User: The target is thioredoxin from Bacillus subtilis.

Target sequence: AIVKATDQSFSAETSEGVVLADFWAPWCGPCKMIAPVLEELDQEMGDKLKIVKIDVDENQETAGKYGVMSIPTLLVLKDGEVVETSVGFKPKEALQELVNKHL

Starting nanobody, numbered sequentially: QVQLVESGGALVQPGGSLRLSCAASGFTFSMTLMRWYRQAPGKEREWVAAILGGDGSTTYEDSVKGRFTISRDDARNTVYLQMNSLKPEDTAVYYCAAHQGYYIGGTLVFPLRAHWGQGTQVTVSS

The predicted pose of the binder on its target:
């Protein structure tokens, strides 16, 4: 499933299992290109992978807390710990590979 | 290197209009997100409007929609904020900010940290 997080909920939403966290903003063209990739990943891996999206314009604290300095950035978290960082647009296969390392 | 210089702030009466300018230098304007923010005395800085250099798309904070217009002139490397129907609540120092895009591995990314100007004072008072 794809879940929308806020500064208040991000830690809880990413605390268990393998989570792909998408740091994005509405003004970010490359970030918008990732949205359909995430839908495909959710359909293919939904019971193994939780996807969390956080809008960094509406939620200004979480990016700094997790060391995200630019967007688009995706983090892979396992049981609440960041285990991969992917900066910039990536196709589905690249993101799938990163996630599979930690399943 | 990167410089942002705001100008155009003035004392105006309620209902009046004012056009702010943000002259930019030291970066590739077309790859840059430009934003206006404002900060009233004793309050936190709040965003006002944004324009993306690539496709020119704009967004506005709800309280200024229909009254303010952000635009840009790529030849002059300048971003404008046209402010109409000004209210006393619009009184603030207005800042422009630039999120300078760059490429990683052939993809465009935007740093979350912005370059800021020094600000220009807008006062709306009868």
């Amino acid at each position: 499933a794809i879940v929308k997080a806020t500064d208040q909920s991000f830690s809880a939403e990413t605390s268990e299992g393998v989570v792909l966290a998408d740091f994005w903003a509405p003004w970010c063209g490359p970030c918008k290109m990732i949205a359909p990739v995430l839908e495909e990943l959710d359909q293919e891996m939904g019971d193994k992978l939780k996807i969390v999206k956080i809008d960094v314009d509406e939620n200004q604290e979480t990016a700094g807390k997790y060391g995200v300095m630019s967007i688009p950035t995706l983090l892979v978290l396992k049981d609440g710990e960041v285990v991969e960082t992917s900066v910039g647009f990536k196709p589905k296969e690249a993101l799938q590979e990163l996630v599979n390392k930690h399943l | 290197q990167v410089q942002l210089v705001e100008s155009g702030g003035a004392l105006v009466q309620p209902g009046g209009s004012l056009r702010l300018s943000c002259a930019a230098s030291g970066f590739t304007f077309s790859m840059t997100l430009m934003r206006w923010y404002r900060q009233a005395p004793g309050k936190e800085r709040e965003w006002v409007a944004a324009i993306l250099g690539g496709d020119g798309s704009t967004t506005y904070e709800d309280s200024v929609k229909g009254r303010f217009t952000i635009s840009r002139d790529d030849a002059r490397n300048t971003v404008y904020l046209q402010m109409n129907s000004l209210k006393p609540e619009d009184t603030a120092v207005y800042y422009c900010a630039a999120h300078q895009g760059y490429y990683i591995g052939g993809t465009l990314v935007f740093p979350l940290r912005a370059h800021w100007g020094q600000g220009t004072q807008v006062t709306v008072s009868s």

Nothing here is measured in a lab: both the structures and the verdicts on each interface are computed predictions.

Say we engineer p.Leu52Glu and p.Thr107Leu into the binder. Leu52 in CDR2 has no steady target contact, while Thr107 in CDR3 rests on target Gly88 and Phe89. Gain, loss, or no real change in binding?

Model: A predicted loss. Glu52 only grazes target Gly29, and Leu107 keeps Gly88 but loses Phe89. That lost contact may matter, though neither edit is tested alone. The starting nanobody remains the parent sequence, which only a better design replaces.

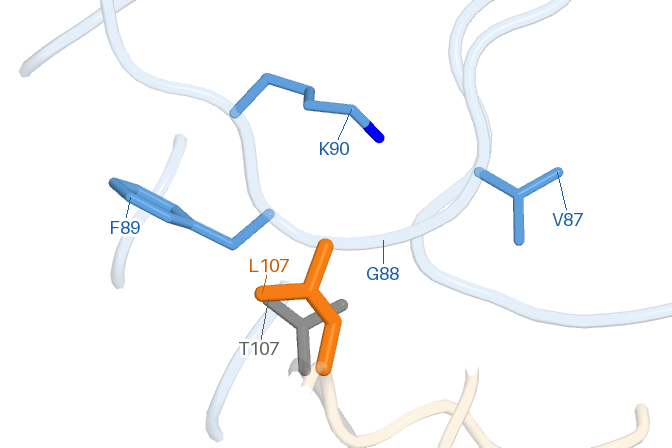
The p.Thr107Leu edit beside target Gly88 and Phe89, with the old side chain gray, the new one orange and target residues blue. Dashes in these pictures mark polar contacts in a single prediction; the description keeps to bonds found in a majority of the models.

User: Binder Leu108 brushes target Pro30 and Pro72, while Leu112 lies along target Val68 to Ile71, with a backbone hydrogen bond to Met69. Is the design with p.Leu108Trp and p.Leu112Trp better, worse, or the same as the parent sequence?

Model: Worse, by prediction. No reliable pose emerges, so the contacts cannot say why. The tryptophans may be too bulky for this stretch of CDR3.

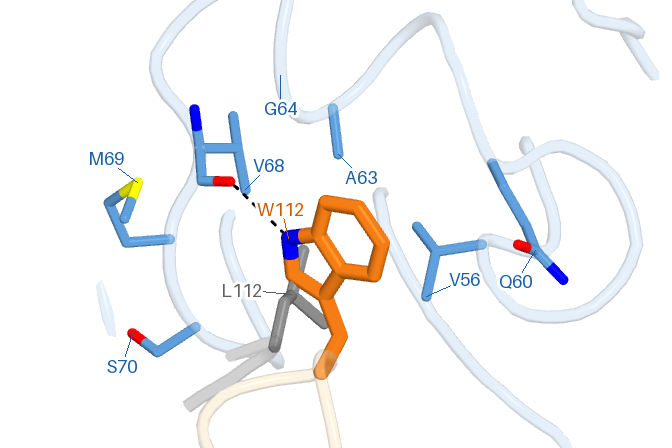
The p.Leu112Trp edit with target Val56, Val68, Met69 and Ser70.

User: Is p.Thr107Tyr, replacing the threonine against target Gly88 and Phe89, expected to increase affinity?

Model: Yes, an increase is expected, and this design becomes the parent sequence. Tyr107 keeps target Phe89 and reaches Met33. Its aromatic ring probably covers this hydrophobic surface better than a short threonine can.

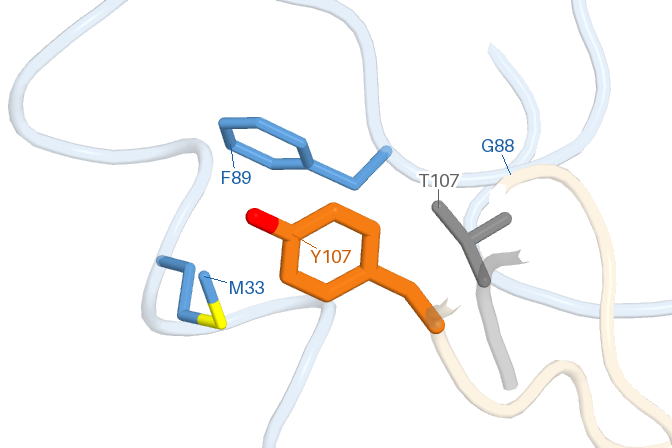
The p.Thr107Tyr edit with target Met33, Gly88 and Phe89.

User: Binder Tyr107 touches target Met33 and Phe89, while Phe110 leans on target Trp27 and pairs its backbone with that of Ile71. Say we introduce p.Tyr107Gln and p.Phe110Lys. Gain, loss, or no real change?

Model: A large predicted loss, with no dependable placement of the binder. Trading aromatic rings for flexible polar chains plausibly removes hydrophobic packing.

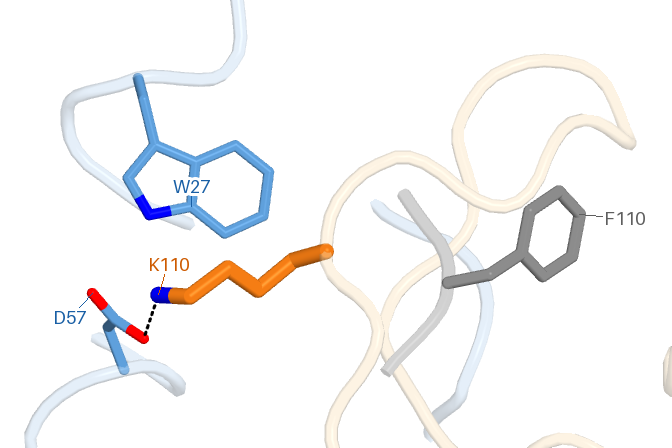
The p.Phe110Lys edit with target Trp27 and Asp57, the old binder overlaid on the new pose.

User: Binder Ile104 touches target Val87, and Phe110 meets target Trp27 and Ile71. Is the design with p.Ile104Met and p.Phe110Ser better, worse, or the same?

Model: Far worse in the prediction, and the pose is uncertain. Losing the ring at 110 is again a suspect, but Met104 could contribute.

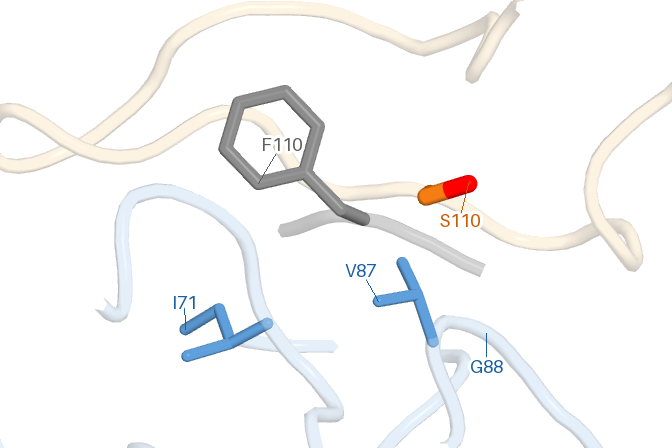
The p.Phe110Ser edit with target Ile71, Val87 and Gly88, the old binder overlaid on the new pose.

User: Binder Arg35 in CDR1 touches target Trp27 and forms a salt bridge with Asp57, while Leu112 lines target Val68 to Ile71. Are p.Arg35Phe and p.Leu112Tyr expected to increase affinity?

Model: No; a large decrease is expected, without a trustworthy pose. Phenylalanine cannot form the salt bridge, and tyrosine may crowd position 112, as tryptophan might.

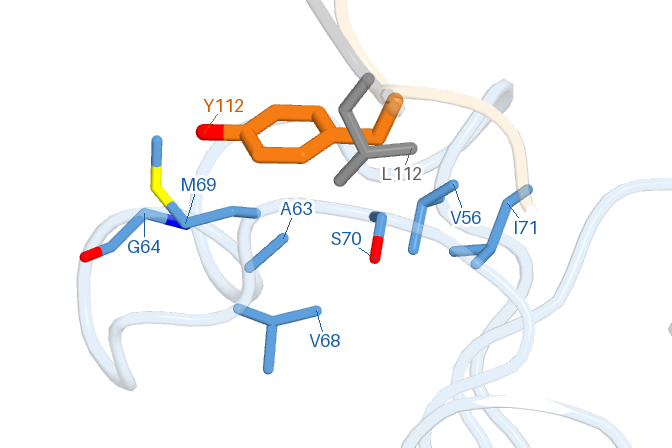
The p.Leu112Tyr edit with target Val56 and Val68 to Ile71.

User: Say we make p.Tyr107Leu and p.Phe110Tyr, changing the ring on target Met33 and Phe89 and the ring on target Trp27, respectively. Gain, loss, or no real change?

Model: A large computed loss. Tyr110 keeps target Trp27 and the backbone bond to Ile71, and adds Pro30. Leu107, however, leaves target Met33 and Phe89 for Gly88 and Lys90, and binder Trp47 loses target Pro26 and Trp27. Since position 110 holds its contacts, Leu107 seems the likelier cause.

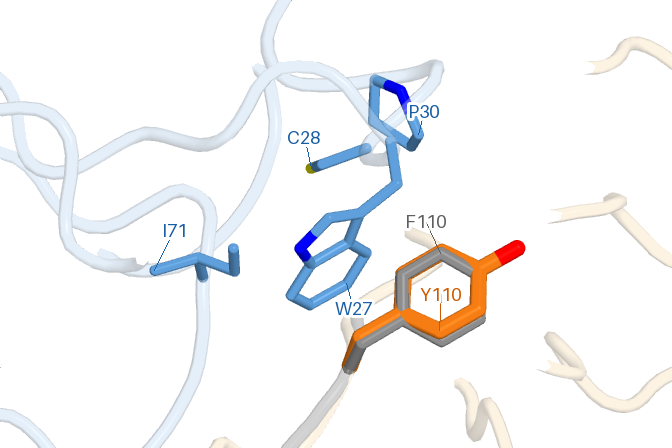
The p.Phe110Tyr edit with target Trp27, Pro30 and Ile71.

User: With binder Ile104 on target Val87, and Tyr107 on target Met33 and Phe89, is p.Ile104Val plus p.Tyr107Leu better, worse, or the same as the parent sequence?

Model: It is predicted to be far worse, and no clear binding mode emerges. Every design with Leu107 so far fares poorly, suggesting that hydrophobicity alone cannot replace the ring, although shortening residue 104 may also hurt.

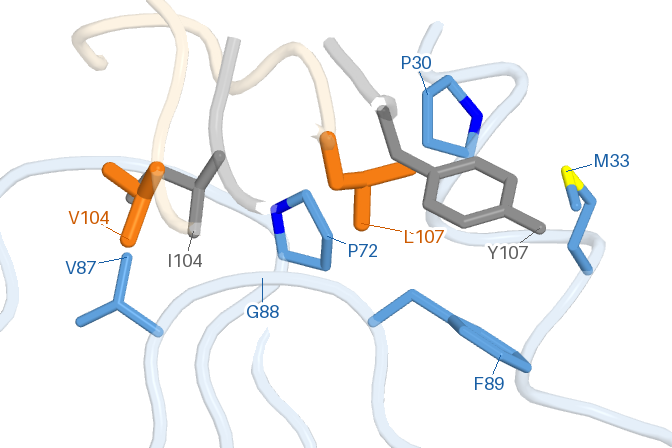
The p.Tyr107Leu and p.Ile104Val edits with target Met33, Val87 and Phe89.

User: Are p.Arg35Asn and p.Leu112Thr expected to increase affinity? They replace the arginine on target Trp27 and Asp57, and the leucine along target Val68 to Ile71.

Model: Yes, an increase is expected, and both edits join the parent sequence. Asn35 keeps target Trp27 without the salt bridge. Thr112 retains target Met69 and Ser70, including the backbone bond. Binder Tyr37 gains a hydrogen bond to target Trp27, while Tyr107 exchanges target Met33 for Gly88 and Lys90. The smaller side chains may let the binder settle differently. Neither edit can take sole credit, but the salt bridge appears dispensable.

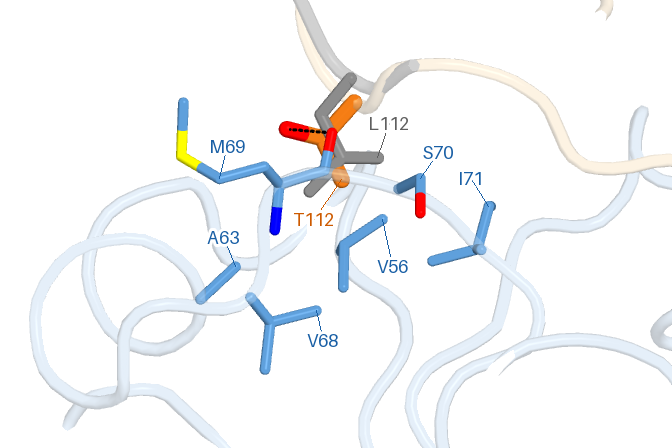
The p.Leu112Thr edit with target Val68, Met69, Ser70 and Ile71.

User: Binder Leu52 still lacks a steady partner, and Phe110 touches target Trp27 and Pro30 while bonding to the Ile71 backbone. Say we combine p.Leu52Glu and p.Phe110Tyr. Gain, loss, or no real change?

Model: A predicted gain, and both are carried forward. Glu52 forms a hydrogen bond with the backbone of target Gly29, and Tyr110 preserves the phenylalanine's contacts. Gly29 starts a helix, where exposed backbone amides could suit a carboxylate. Each edit also appears in a losing design with Leu107, so the leucine may be responsible there.

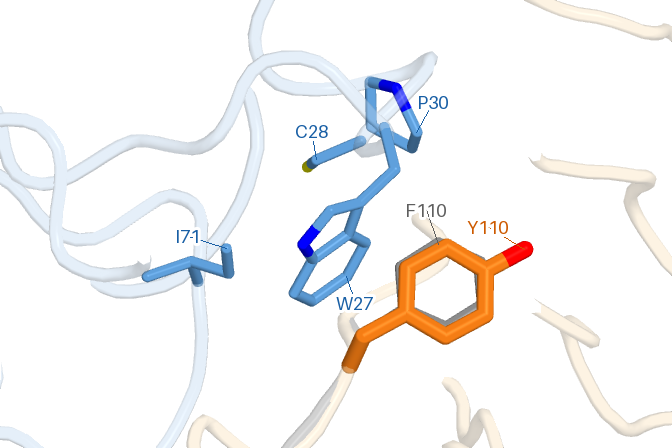
The p.Phe110Tyr edit with target Trp27, Cys28, Pro30 and Ile71.

User: Binder Val109 sits against target Ser70 and Val87. Is the p.Val109Ser design better, worse, or the same?

Model: Far worse, as modelled, with no settled pose. Serine is smaller and polar, so it probably fails to supply the nonpolar packing that holds this part of CDR3 in place.

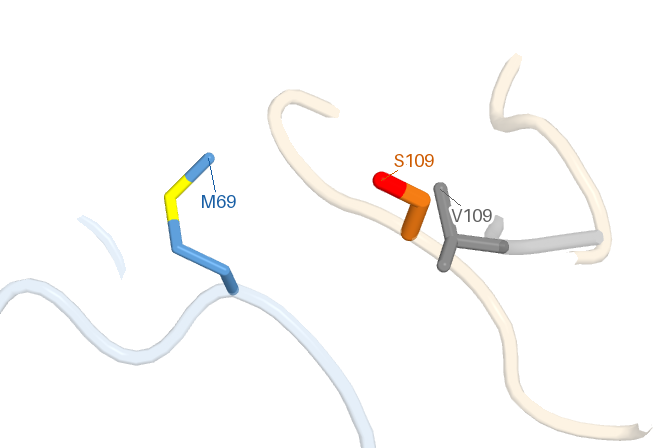
The p.Val109Ser edit with target Met69, the old binder overlaid on the new pose.

User: Is p.Glu52Tyr, replacing the glutamate bonded to the backbone of target Gly29, expected to increase affinity?

Model: No; a decrease is expected. Tyr52 forms hydrogen bonds with the backbones of target Trp27 and Gly29, while binder Ala50 loses Trp27. These contacts do not clearly explain the drop, though a negative charge may suit the helix start better.

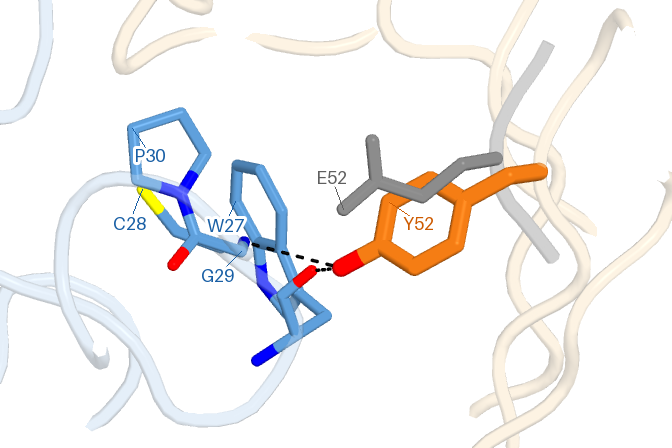
The p.Glu52Tyr edit with target Trp27 to Pro30.

User: Binder Glu52 bonds to target Gly29, and His99 in CDR3 rests against target Trp27. Say we introduce p.Glu52Leu and p.His99Ser. Gain, loss, or no real change?

Model: A large predicted loss. Leu52 makes no lasting contact, and its side chain cannot form the hydrogen bond. Ser99 still touches target Trp27, but binder Ala50 no longer does. Either edit could be responsible.

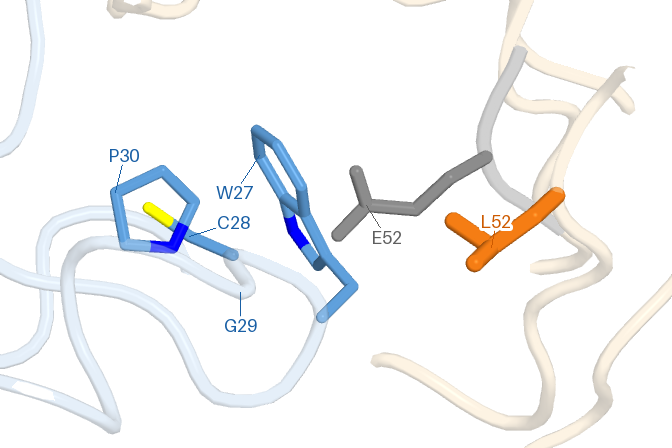
The p.Glu52Leu edit with target Trp27 to Pro30.

User: Is p.Val109Tyr, at the valine touching target Ser70 and Val87, better, worse, or the same as the parent sequence?

Model: Far worse, by prediction. Tyr109 contacts target Pro72, Val87 and Gly88 and bonds to the Val87 backbone, yet binder Ile104 loses Val87. The ring may displace its neighbor. Taken with the serine result, this suggests that position 109 needs a compact nonpolar side chain.

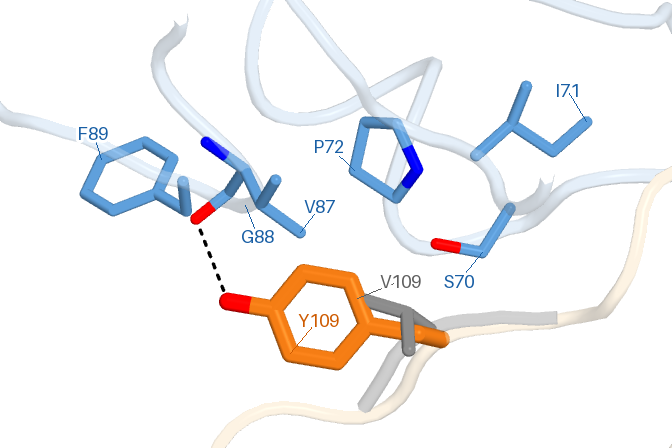
The p.Val109Tyr edit with target Ser70, Pro72, Val87 and Gly88.

User: Is p.His99Ser alone, replacing the histidine against target Trp27, expected to increase affinity?

Model: No; a large decrease is expected. Ser99 still reaches target Trp27, but binder Ala50 loses that residue and Glu52 loses its bond to target Gly29. The histidine ring may brace this whole region, and its removal could account for much of the loss when paired with p.Glu52Leu.

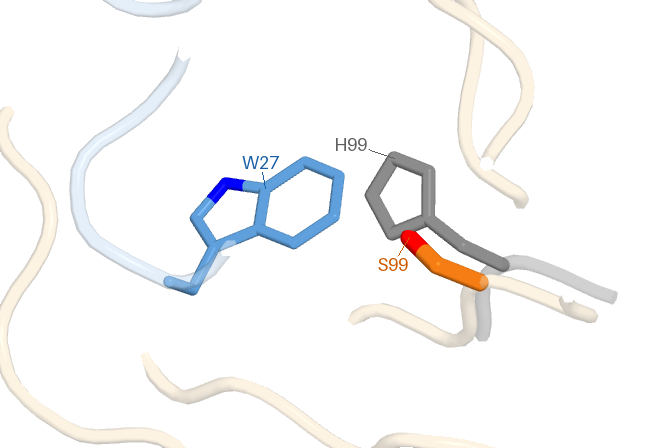
The p.His99Ser edit with target Trp27.

User: Binder Ile104 touches target Val87, while Thr112 touches target Met69 and Ser70 and bonds to the Met69 backbone. Say we make p.Ile104Phe and p.Thr112Asn. Gain, loss, or no real change?

Model: A large computed loss, in a different pose. Phe104 now meets target Trp27, and Asn112 meets target Phe89. One or both edits seem incompatible with the previous CDR3 arrangement.

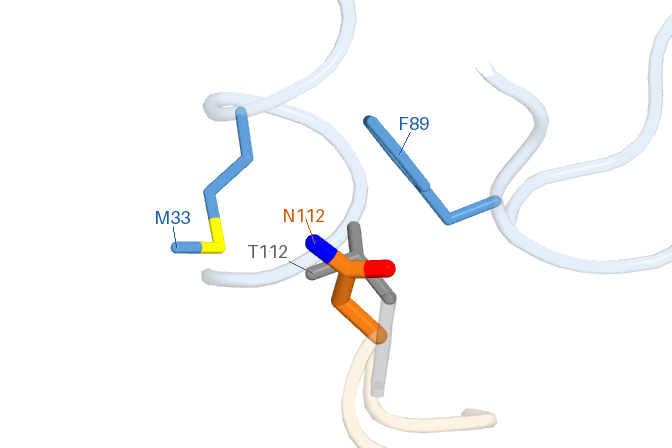
The p.Thr112Asn edit with target Met33 and Phe89, the old binder overlaid on the new pose.

User: Binder Gly101 has no consistent target contact, and Thr112 lies on target Met69 and Ser70. Is the design with p.Gly101Leu and p.Thr112Leu better, worse, or the same?

Model: Probably worse, though this prediction is less certain. Leu101 finds no steady partner. Leu112 keeps the threonine's contacts and adds target Val56 and Ile71, but binder Ala50 loses target Trp27 and Glu52 loses target Gly29. Added bulk at either position may shift the binder.

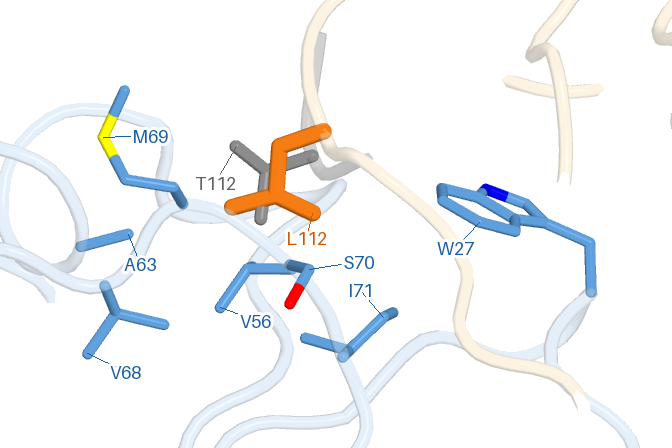
The p.Thr112Leu edit with target Val56, Met69, Ser70 and Ile71.

User: Which design is best overall?

Model: The one carrying p.Arg35Asn, p.Leu52Glu, p.Thr107Tyr, p.Phe110Tyr and p.Leu112Thr. It is predicted to bind far better than the starting nanobody, with a confidently modelled interface.

Final sequence: QVQLVESGGALVQPGGSLRLSCAASGFTFSMTLMNWYRQAPGKEREWVAAIEGGDGSTTYEDSVKGRFTISRDDARNTVYLQMNSLKPEDTAVYYCAAHQGYYIGGYLVYPTRAHWGQGTQVTVSS

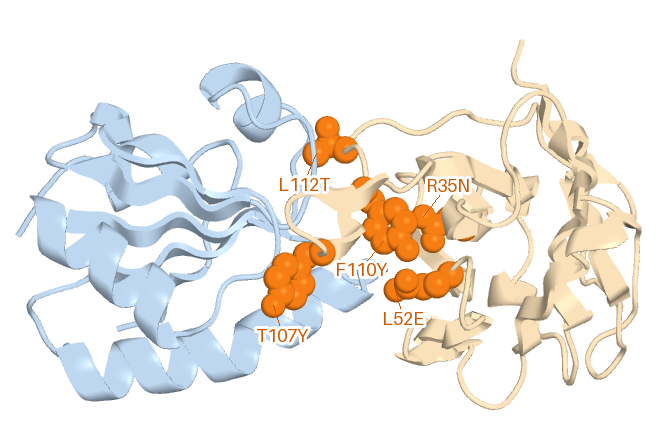
The final complex, with the target pale blue, the binder pale orange and side chains that differ from the start as orange spheres.

User: What does this target want from a binder?

Model: The predictions favor surrounding target Trp27, here with binder Leu33, Asn35, Tyr37, Trp47, Ala50, His99 and Tyr110. They support keeping histidine at 99 and an aromatic ring at 110, with glutamate at 52 facing the backbone of target Gly29.

Along CDR3, they favor backbone hydrogen bonds from binder 110 and 112 to target Ile71 and Met69, isoleucine at 104 and valine at 109 against target Val87, and tyrosine at 107 against target Phe89. The smaller, polar Asn35 and Thr112 are favored as a pair.

They disfavor serine at binder 99, tyrosine at 52, and either serine or tyrosine at 109, even where new contacts appear. With less certainty, because those edits come in pairs, they also argue against leucine at 107, small or charged replacements for the ring at 110, and bulky aromatics at 112.